Designing a minibinder against a HigA antitoxin

The surface our binder covers is a stretch of helices and loops, with hydrophobic side chains in the middle, charged ones around them, and exposed loop backbone at either end. It belongs to a HigA family addiction module antitoxin from an uncultured Roseobacter species.

Here is the target: MIALANPRHPREILSVEFIDKMKLTSKSVADSVFLAEDDIESIIAGTIDFTADLALRLSAFFGTTPDFWTALQQSYDLSLVRGNDRLQAKLGRIVPTMAIDIQRSTPY

And here is the starting binder, 65 residues long: MSEREAIRRLRETLRDEGPDAADNLKIDLIIEAFHAFREAGEQSAAQDFESRVNSAYQRDLAAAQ

The predicted pose of the binder on its target:
Amino acid sequence: MIALANPRHPREILSVEFIDKMKLTSKSVADSVFLAEDDIESIIAGTIDFTADLALRLSAFFGTTPDFWTALQQSYDLSLVRGNDRLQAKLGRIVPTMAIDIQRSTPY
Amino acid sequence: MSEREAIRRLRETLRDEGPDAADNLKIDLIIEAFHAFREAGEQSAAQDFESRVNSAYQRDLAAAQ
């Protein structure tokens, strides 16, 4: 069986496609972005969150655009909720604001 | 792979396989280009490629919704 649409987690991409591929270490990356080695290792292990602050530090260090890591996180987060049937059912019931504004009274 | 070819592949994948598959392909193409440009000493080209591919893909993604 092939899981063609499996989303790639930013921590896997950091570990596999950047750190390992460029022959770096968690320590050298952490030093370069002004974090503790344990912070980088915890992020890769998934025990702490992949935050926007971290994403910007990594983008600056690796020389990608500032958006690279935050876009990866967004893509991953969206793929998880697309697979959530309960949420998808609720989304289908949301009425867009343009469709409900025929009796709008605006205080501004 | 050229920027134009990357964008064409992403558009076709989004149409034929959906947004999750297209997202994965985009990520792979950007990473591959980043390392290729970096190895060639063309780091600014890597950023330009990433920025333009992401912009074009976001436009296609919005149009598909």
């Amino acid at each position: 069986m092939i899981a063609l649409a499996n989303p790639r987690h930013p921590r896997e991409i950091l570990s596999v496609e950047f750190i390992d591929k460029m022959k770096l270490t968690s320590k050298s990356v952490a030093d370069s972005v002004f974090l503790a080695e344990d912070d980088i290792e915890s992020i890769i292990a998934g025990t702490i969150d992949f935050t926007a602050d971290l994403a910007l530090r990594l983008s600056a260090f690796f020389g990608t655009t500032p958006d690279f890591w935050t876009a990866l996180q967004q893509s991953y987060d969206l793929s998880l909720v697309r697979g959530n049937d309960r949420l998808q059912a609720k989304l289908g019931r949301i009425v867009p604001t343009m469709a409900i504004d025929i009796q709008r009274s605006t205080p501004y | 792979m050229s920027e134009r070819e990357a964008i064409r592949r992403l558009r076709e994948t989004l149409r034929d396989e959906g947004p999750d598959a297209a997202d994965n392909l985009k990520i792979d193409l950007i990473i591959e280009a980043f390392h290729a440009f970096r190895e060639a000493g063309e780091q600014s080209a890597a950023q330009d490629f990433e920025s333009r591919v992401n912009s074009a893909y976001q436009r296609d993604l919005a149009a598909a919704q």

The binder lays its second helix across this surface, while its third helix meets the target loop from Gly63 to Thr65. Every structure and binding effect here is predicted by evaluating computer-generated interfaces, and none is measured. Each variant is built on the running best, initially this starting design.

Relative to the running best, F34Y is predicted to weaken the association with the target. The binder's Phe34, on the second helix, rests against target Phe18, Phe62 and Thr64. Tyrosine leaves both aromatic partners and hydrogen-bonds to the backbone of target Thr65, while binder Glu50 loses its own bond to that backbone. That looks like a poor trade, and phenylalanine stays.

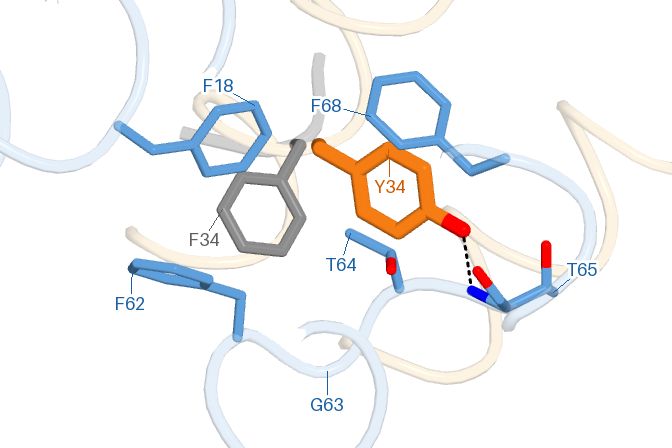
F34Y beside target Phe18, Phe62 and Thr65, with the old side chain gray, the new one orange and target residues blue. Dashes in these pictures mark polar contacts in a single prediction; a bond that most other predictions lack is treated as absent in the text.

The F34V/E50S variant's modelled engagement with the target fades sharply, and no reliable bound arrangement emerges. Valine lacks the ring that reaches the target's phenylalanines, and serine is shorter than the third-helix glutamate that holds target Thr65 and Phe68. Either loss could be responsible, and neither substitution is kept.

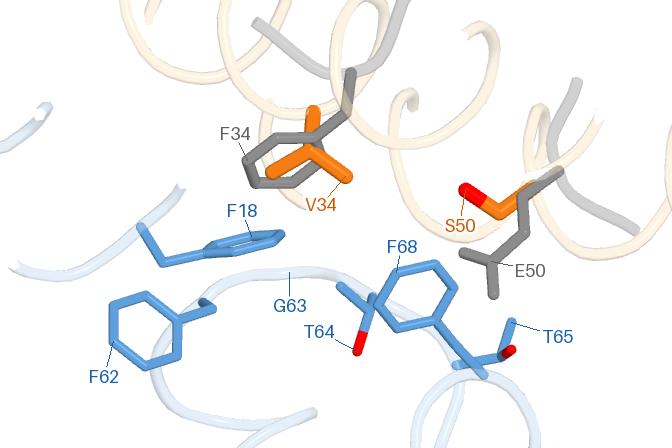
F34V/E50S near target Phe18, Phe62, Thr65 and Phe68.

With I27M/R38S, the binder is expected to bind far less readily. On the second helix, Ile27 ordinarily touches target Leu72, and Arg38 lies against target Met22. The variant cannot be placed with confidence, so we cannot separate the effect of the longer methionine from that of the shorter serine.

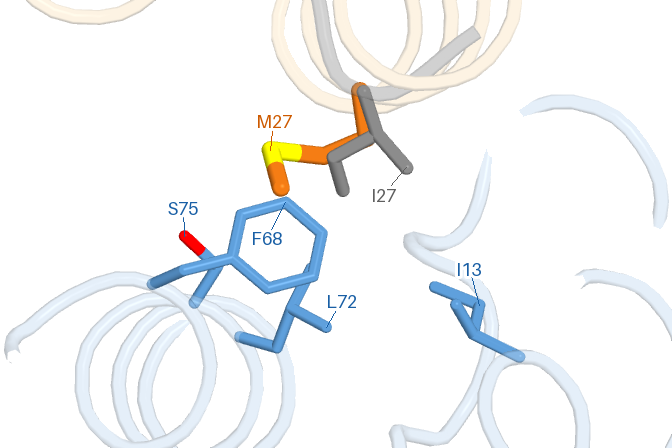
I27M among target Ile13, Phe68, Leu72 and Ser75.

It seems from the prediction that the N24S variant binds about as strongly as the running best. The binder's Asn24, early in the second helix, hydrogen-bonds to the backbone of target Asn6, whereas serine only grazes target Pro7. That bond appears dispensable, but the running best is unchanged.

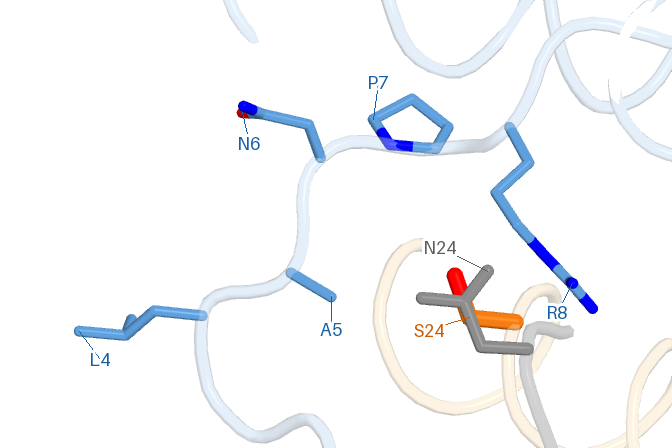
N24S alongside the target segment from Leu4 to Arg8.

Relative to the running best, N24S/H35Y strengthens the predicted association, and both substitutions are carried forward. Like histidine, the binder's Tyr35 hydrogen-bonds to the backbone of target Glu17 and lies against Lys21 and Met22. Its helix neighbor Phe34 now reaches target Met22 too, and binder Asp23 settles against target Ser75. Since N24S alone changes little, the tyrosine probably supplies the gain, perhaps because its larger ring seats the helix more snugly.

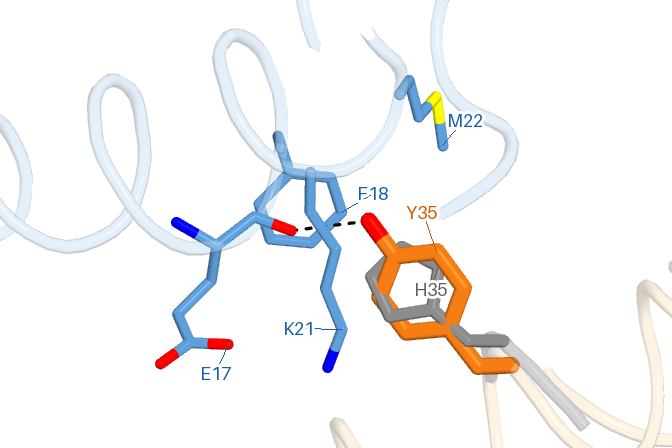
H35Y with target Glu17, Phe18, Lys21 and Met22.

The T13A/Y35E variant's computed engagement falls steeply, leaving no dependable model of the complex. The binder's Thr13, on the first helix, has no consistent target contact. Suspicion therefore falls on exchanging the Tyr35 ring for a negative charge near target Glu17, although this pair cannot prove it.

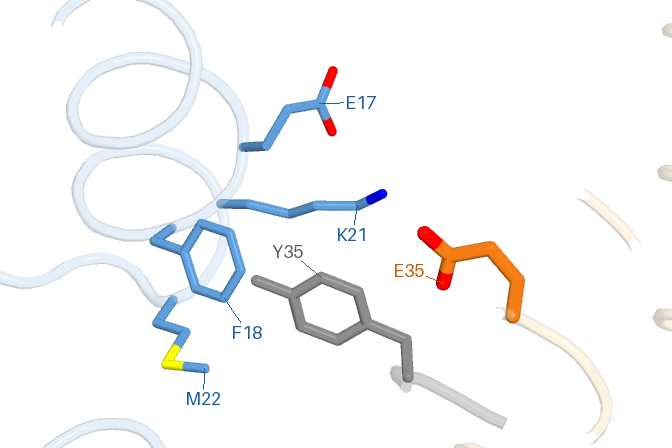
Y35E, overlaid on the earlier design's pose, near target Glu17, Lys21 and Met22.

Given I27T, the binder is predicted to bind more readily, and this becomes the running best. Threonine is branched like isoleucine but smaller and more polar, and it keeps the contact with target Leu72. Binder Ser24 gains contact with target Ala5, while the third helix loses some packing against target Gly63 and Thr64. These shifts do not clearly explain the improvement.

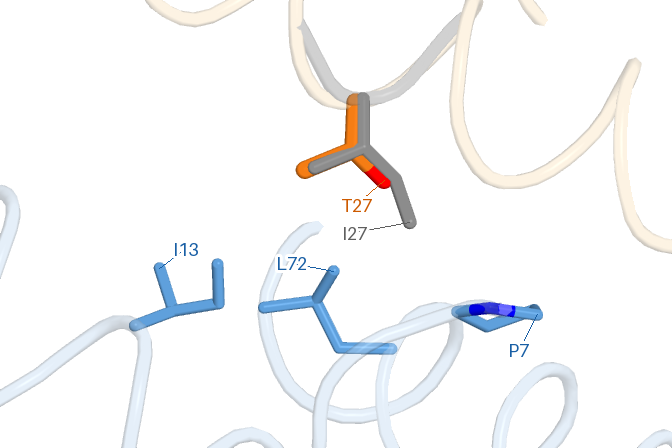
I27T beside target Pro7, Ile13 and Leu72.

The Y35N variant appears, in the model, to bind far less strongly than the running best. Asparagine merely brushes target Lys21, giving up the backbone bond to Glu17 and the contact with Met22. Binder Phe34 loses target Met22 as well, suggesting that the ring at position 35 supports its neighbor's packing.

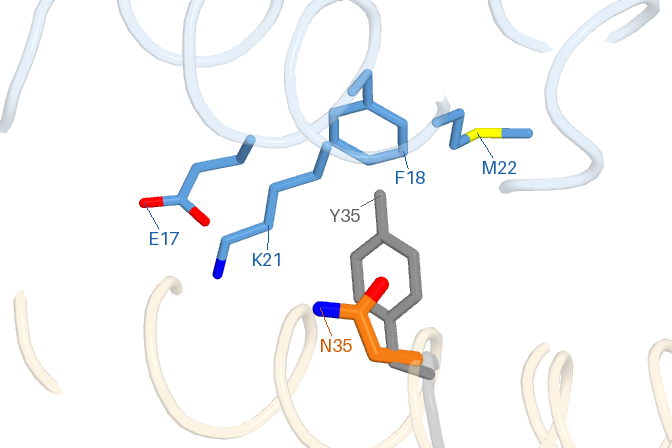
Y35N facing target Glu17, Phe18, Lys21 and Met22.

Relative to the present running best, F34Y leaves the predicted association about the same, and is not adopted. This time tyrosine keeps the phenylalanine's target partners, Phe18, Met22, Phe62 and Thr64, and adds a hydrogen bond to the Phe62 backbone. The hydroxyl seems tolerable when the ring stays in its hydrophobic patch, so a substitution's effect can depend on the design around it.

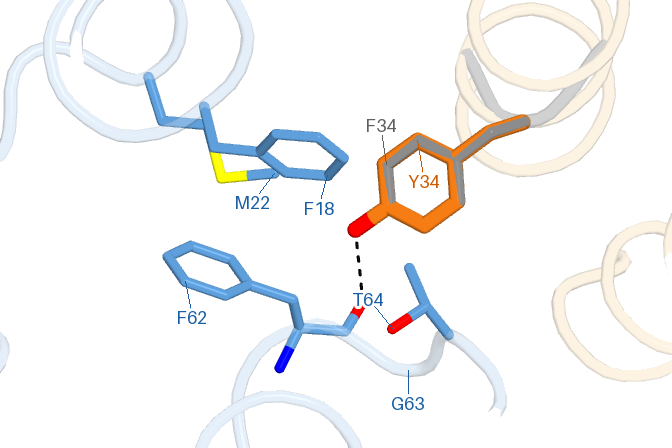
F34Y among target Phe18, Met22, Phe62 and Thr64.

The S44E variant's computed engagement likely remains steady. Position 44, on the binder's third helix, makes no lasting target contact as either serine or glutamate, so the new charge presumably has little to act on. Serine stays.

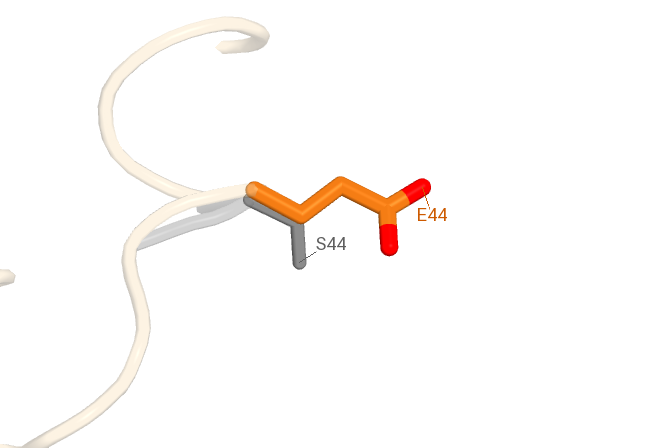
S44E, with no target residue close enough to be drawn.

Carrying D28R/E50R, the binder is expected to bind much less readily, and its placement becomes uncertain. Binder Asp28 normally forms a salt bridge with target Arg8, while Glu50 hydrogen-bonds to target Thr65 and to the backbone of Thr65 and Phe68. Arginine could be repelled at the first site and cannot replace a hydrogen-bond acceptor at the second, so either reversal might do the damage.

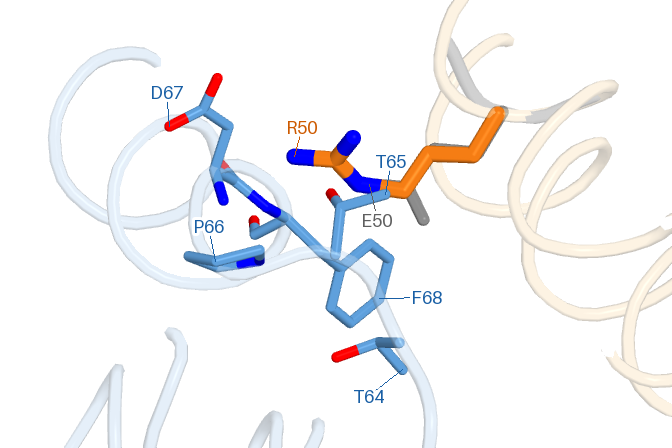
E50R, overlaid on the earlier design's pose, near target Thr65, Asp67 and Phe68.

It seems that L10V/F34Y binds far less strongly than the running best in the prediction. Binder position 10, on the first helix, has no stable target contact before or after. Tyr34, however, again abandons the target's Phe18 and Phe62, along with Met22, for the Thr65 backbone. Because F34Y alone is tolerated in this design, valine may act indirectly, perhaps by changing how the binder's helices fit together.

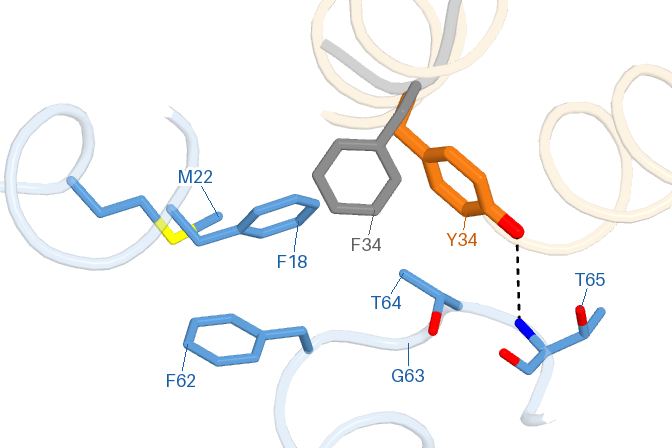
F34Y with target Phe18, Met22, Phe62, Thr64 and Thr65.

Relative to the running best, F34W does not appreciably alter the modelled association. Tryptophan still covers target Phe18, Met22 and Phe62, and bonds to the Phe62 backbone, though it leaves Thr64. Elsewhere, binder Ile31 gains target Phe18, while binder Arg38 and Glu50 each give up a contact. A larger aromatic apparently fits without a net benefit, and phenylalanine is retained.

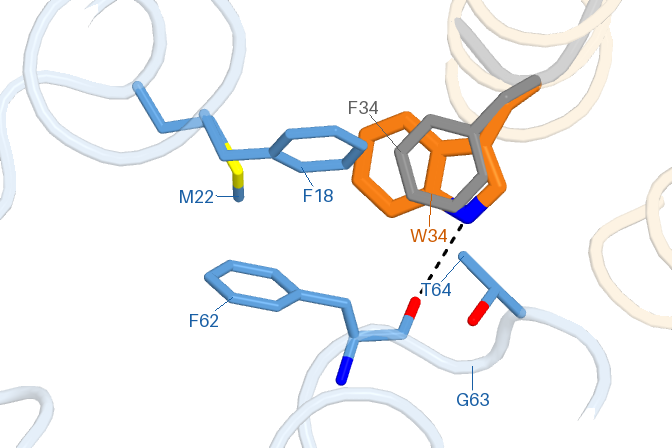
F34W among target Phe18, Met22, Phe62 and Thr64.

The Y35R/Q47M variant's predicted engagement drops greatly. The binder's Arg35 brings a positive charge close to target Lys21, and binder Phe34 loses target Phe18, Met22 and Phe62. On the third helix, Met47 still lies along the target loop but lacks glutamine's hydrogen bond to the Gly63 backbone. Both substitutions may contribute.

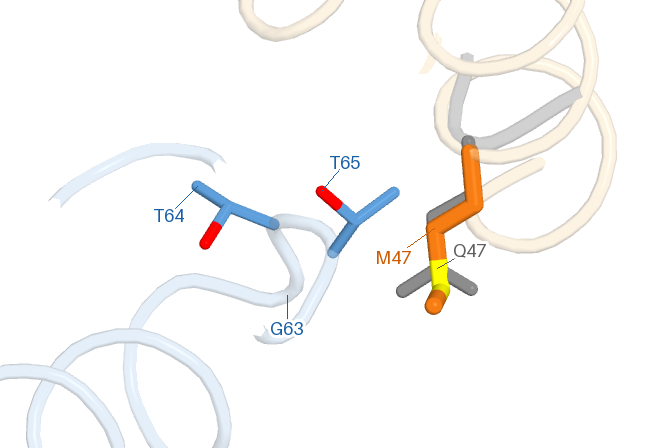
Q47M beside target Gly63, Thr64 and Thr65.

With D20E/D23N, the binder is computed to bind far less readily. Both aspartates, near the start of the second helix, form salt bridges with target Arg82, and Asp23 also hydrogen-bonds to target Ser75. Their replacements only skim the surface, and binder Pro19 loses target Arg82 too. These substitutions look conservative, but one changes reach and the other removes charge, and either may matter.

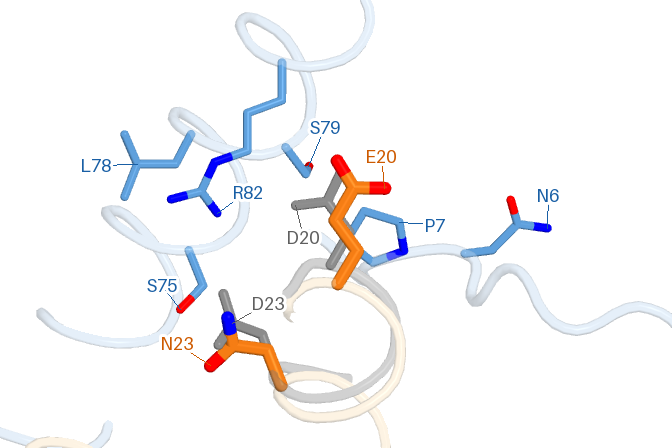
D20E/D23N near target Ser75, Ser79 and Arg82.

The Y35E variant, as modelled, seems to bind much less strongly than the running best. Glutamate makes a salt bridge with target Lys21, but sits near the like charge of target Glu17, and binder Phe34 again loses its hydrophobic partners. The new ion pair apparently cannot make up for the missing ring.

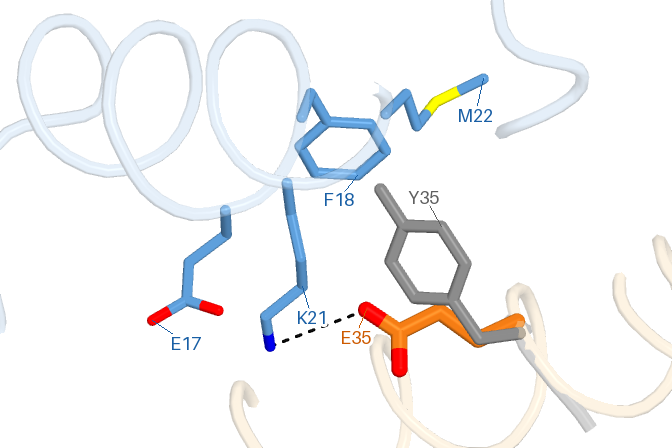
Y35E with target Glu17, Phe18, Lys21 and Met22.

Relative to the running best, Y35K/E50I greatly weakens the predicted association, and no trustworthy complex is found. Lysine replaces the binder's ring with a positive charge where target Lys21 would lie, and isoleucine cannot reproduce glutamate's hydrogen bonds to target Thr65 and Phe68. We cannot divide the blame between them.

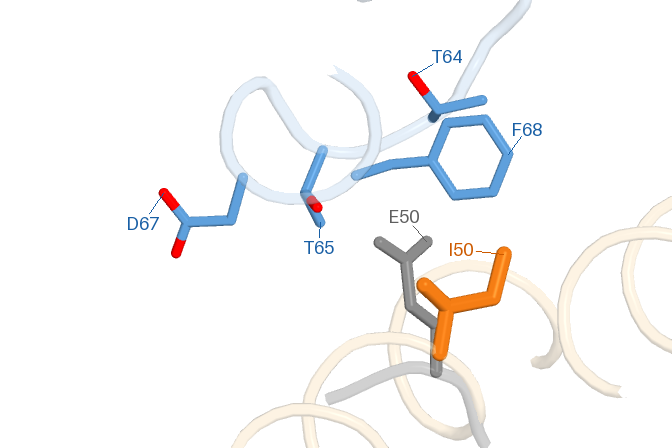
E50I near target Thr64, Thr65, Asp67 and Phe68.

The I31Y variant's expected engagement fades severely. The binder's Ile31 sits midway along the second helix, against target Ile13, Glu17 and Phe68. With tyrosine there is no convincing placement to inspect, but a plausible inference is that the long, rigid side chain crowds this central site.

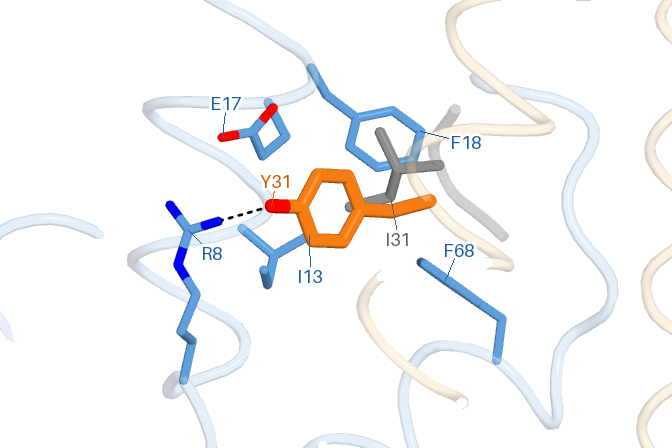
I31Y among target Ile13, Glu17, Phe18 and Phe68.

The best design overall is therefore N24S/I27T/H35Y, which is predicted to bind far better than the starting design.

Here is its sequence: MSEREAIRRLRETLRDEGPDAADSLKTDLIIEAFYAFREAGEQSAAQDFESRVNSAYQRDLAAAQ

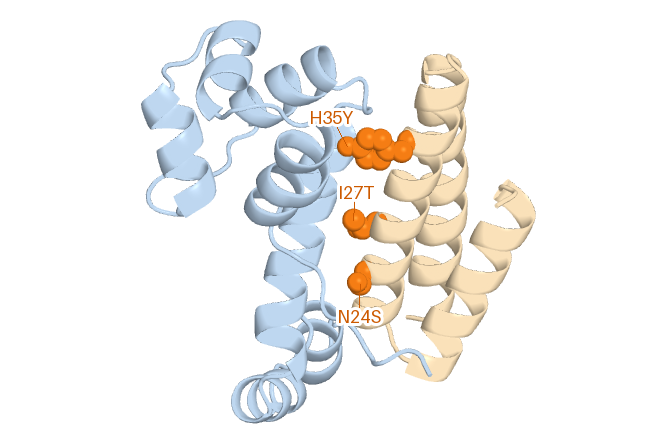
The whole final complex, with the target pale blue, the binder pale orange and the N24S/I27T/H35Y side chains as orange spheres.

So what does this target want from a binder? The predictions favor neighboring aromatic rings on the second helix. Position 34 should rest against target Phe18, Met22 and Phe62, where phenylalanine serves well, tryptophan is tolerated and tyrosine depends on its surroundings. Position 35 does best with tyrosine, lying across target Lys21 and Met22 and bonding to the Glu17 backbone. Nearby, the favored binder has isoleucine at 31, the untested Ile30 against target Phe68, and threonine at 27 against target Leu72.

Around this center, the predictions favor keeping the binder's polar anchors: Asp20 and Asp23 for target Arg82, Asp28 for target Arg8, and Gln47 and Glu50 for the target backbone between Gly63 and Phe68. These are changed only in double substitutions, so their individual importance is less certain. Binder positions 24 and 44 look more forgiving. The changes to avoid are a small or charged residue at 35, a bulky ring at 31, and anything, even away from the interface, that draws the ring at 34 out of its hydrophobic patch.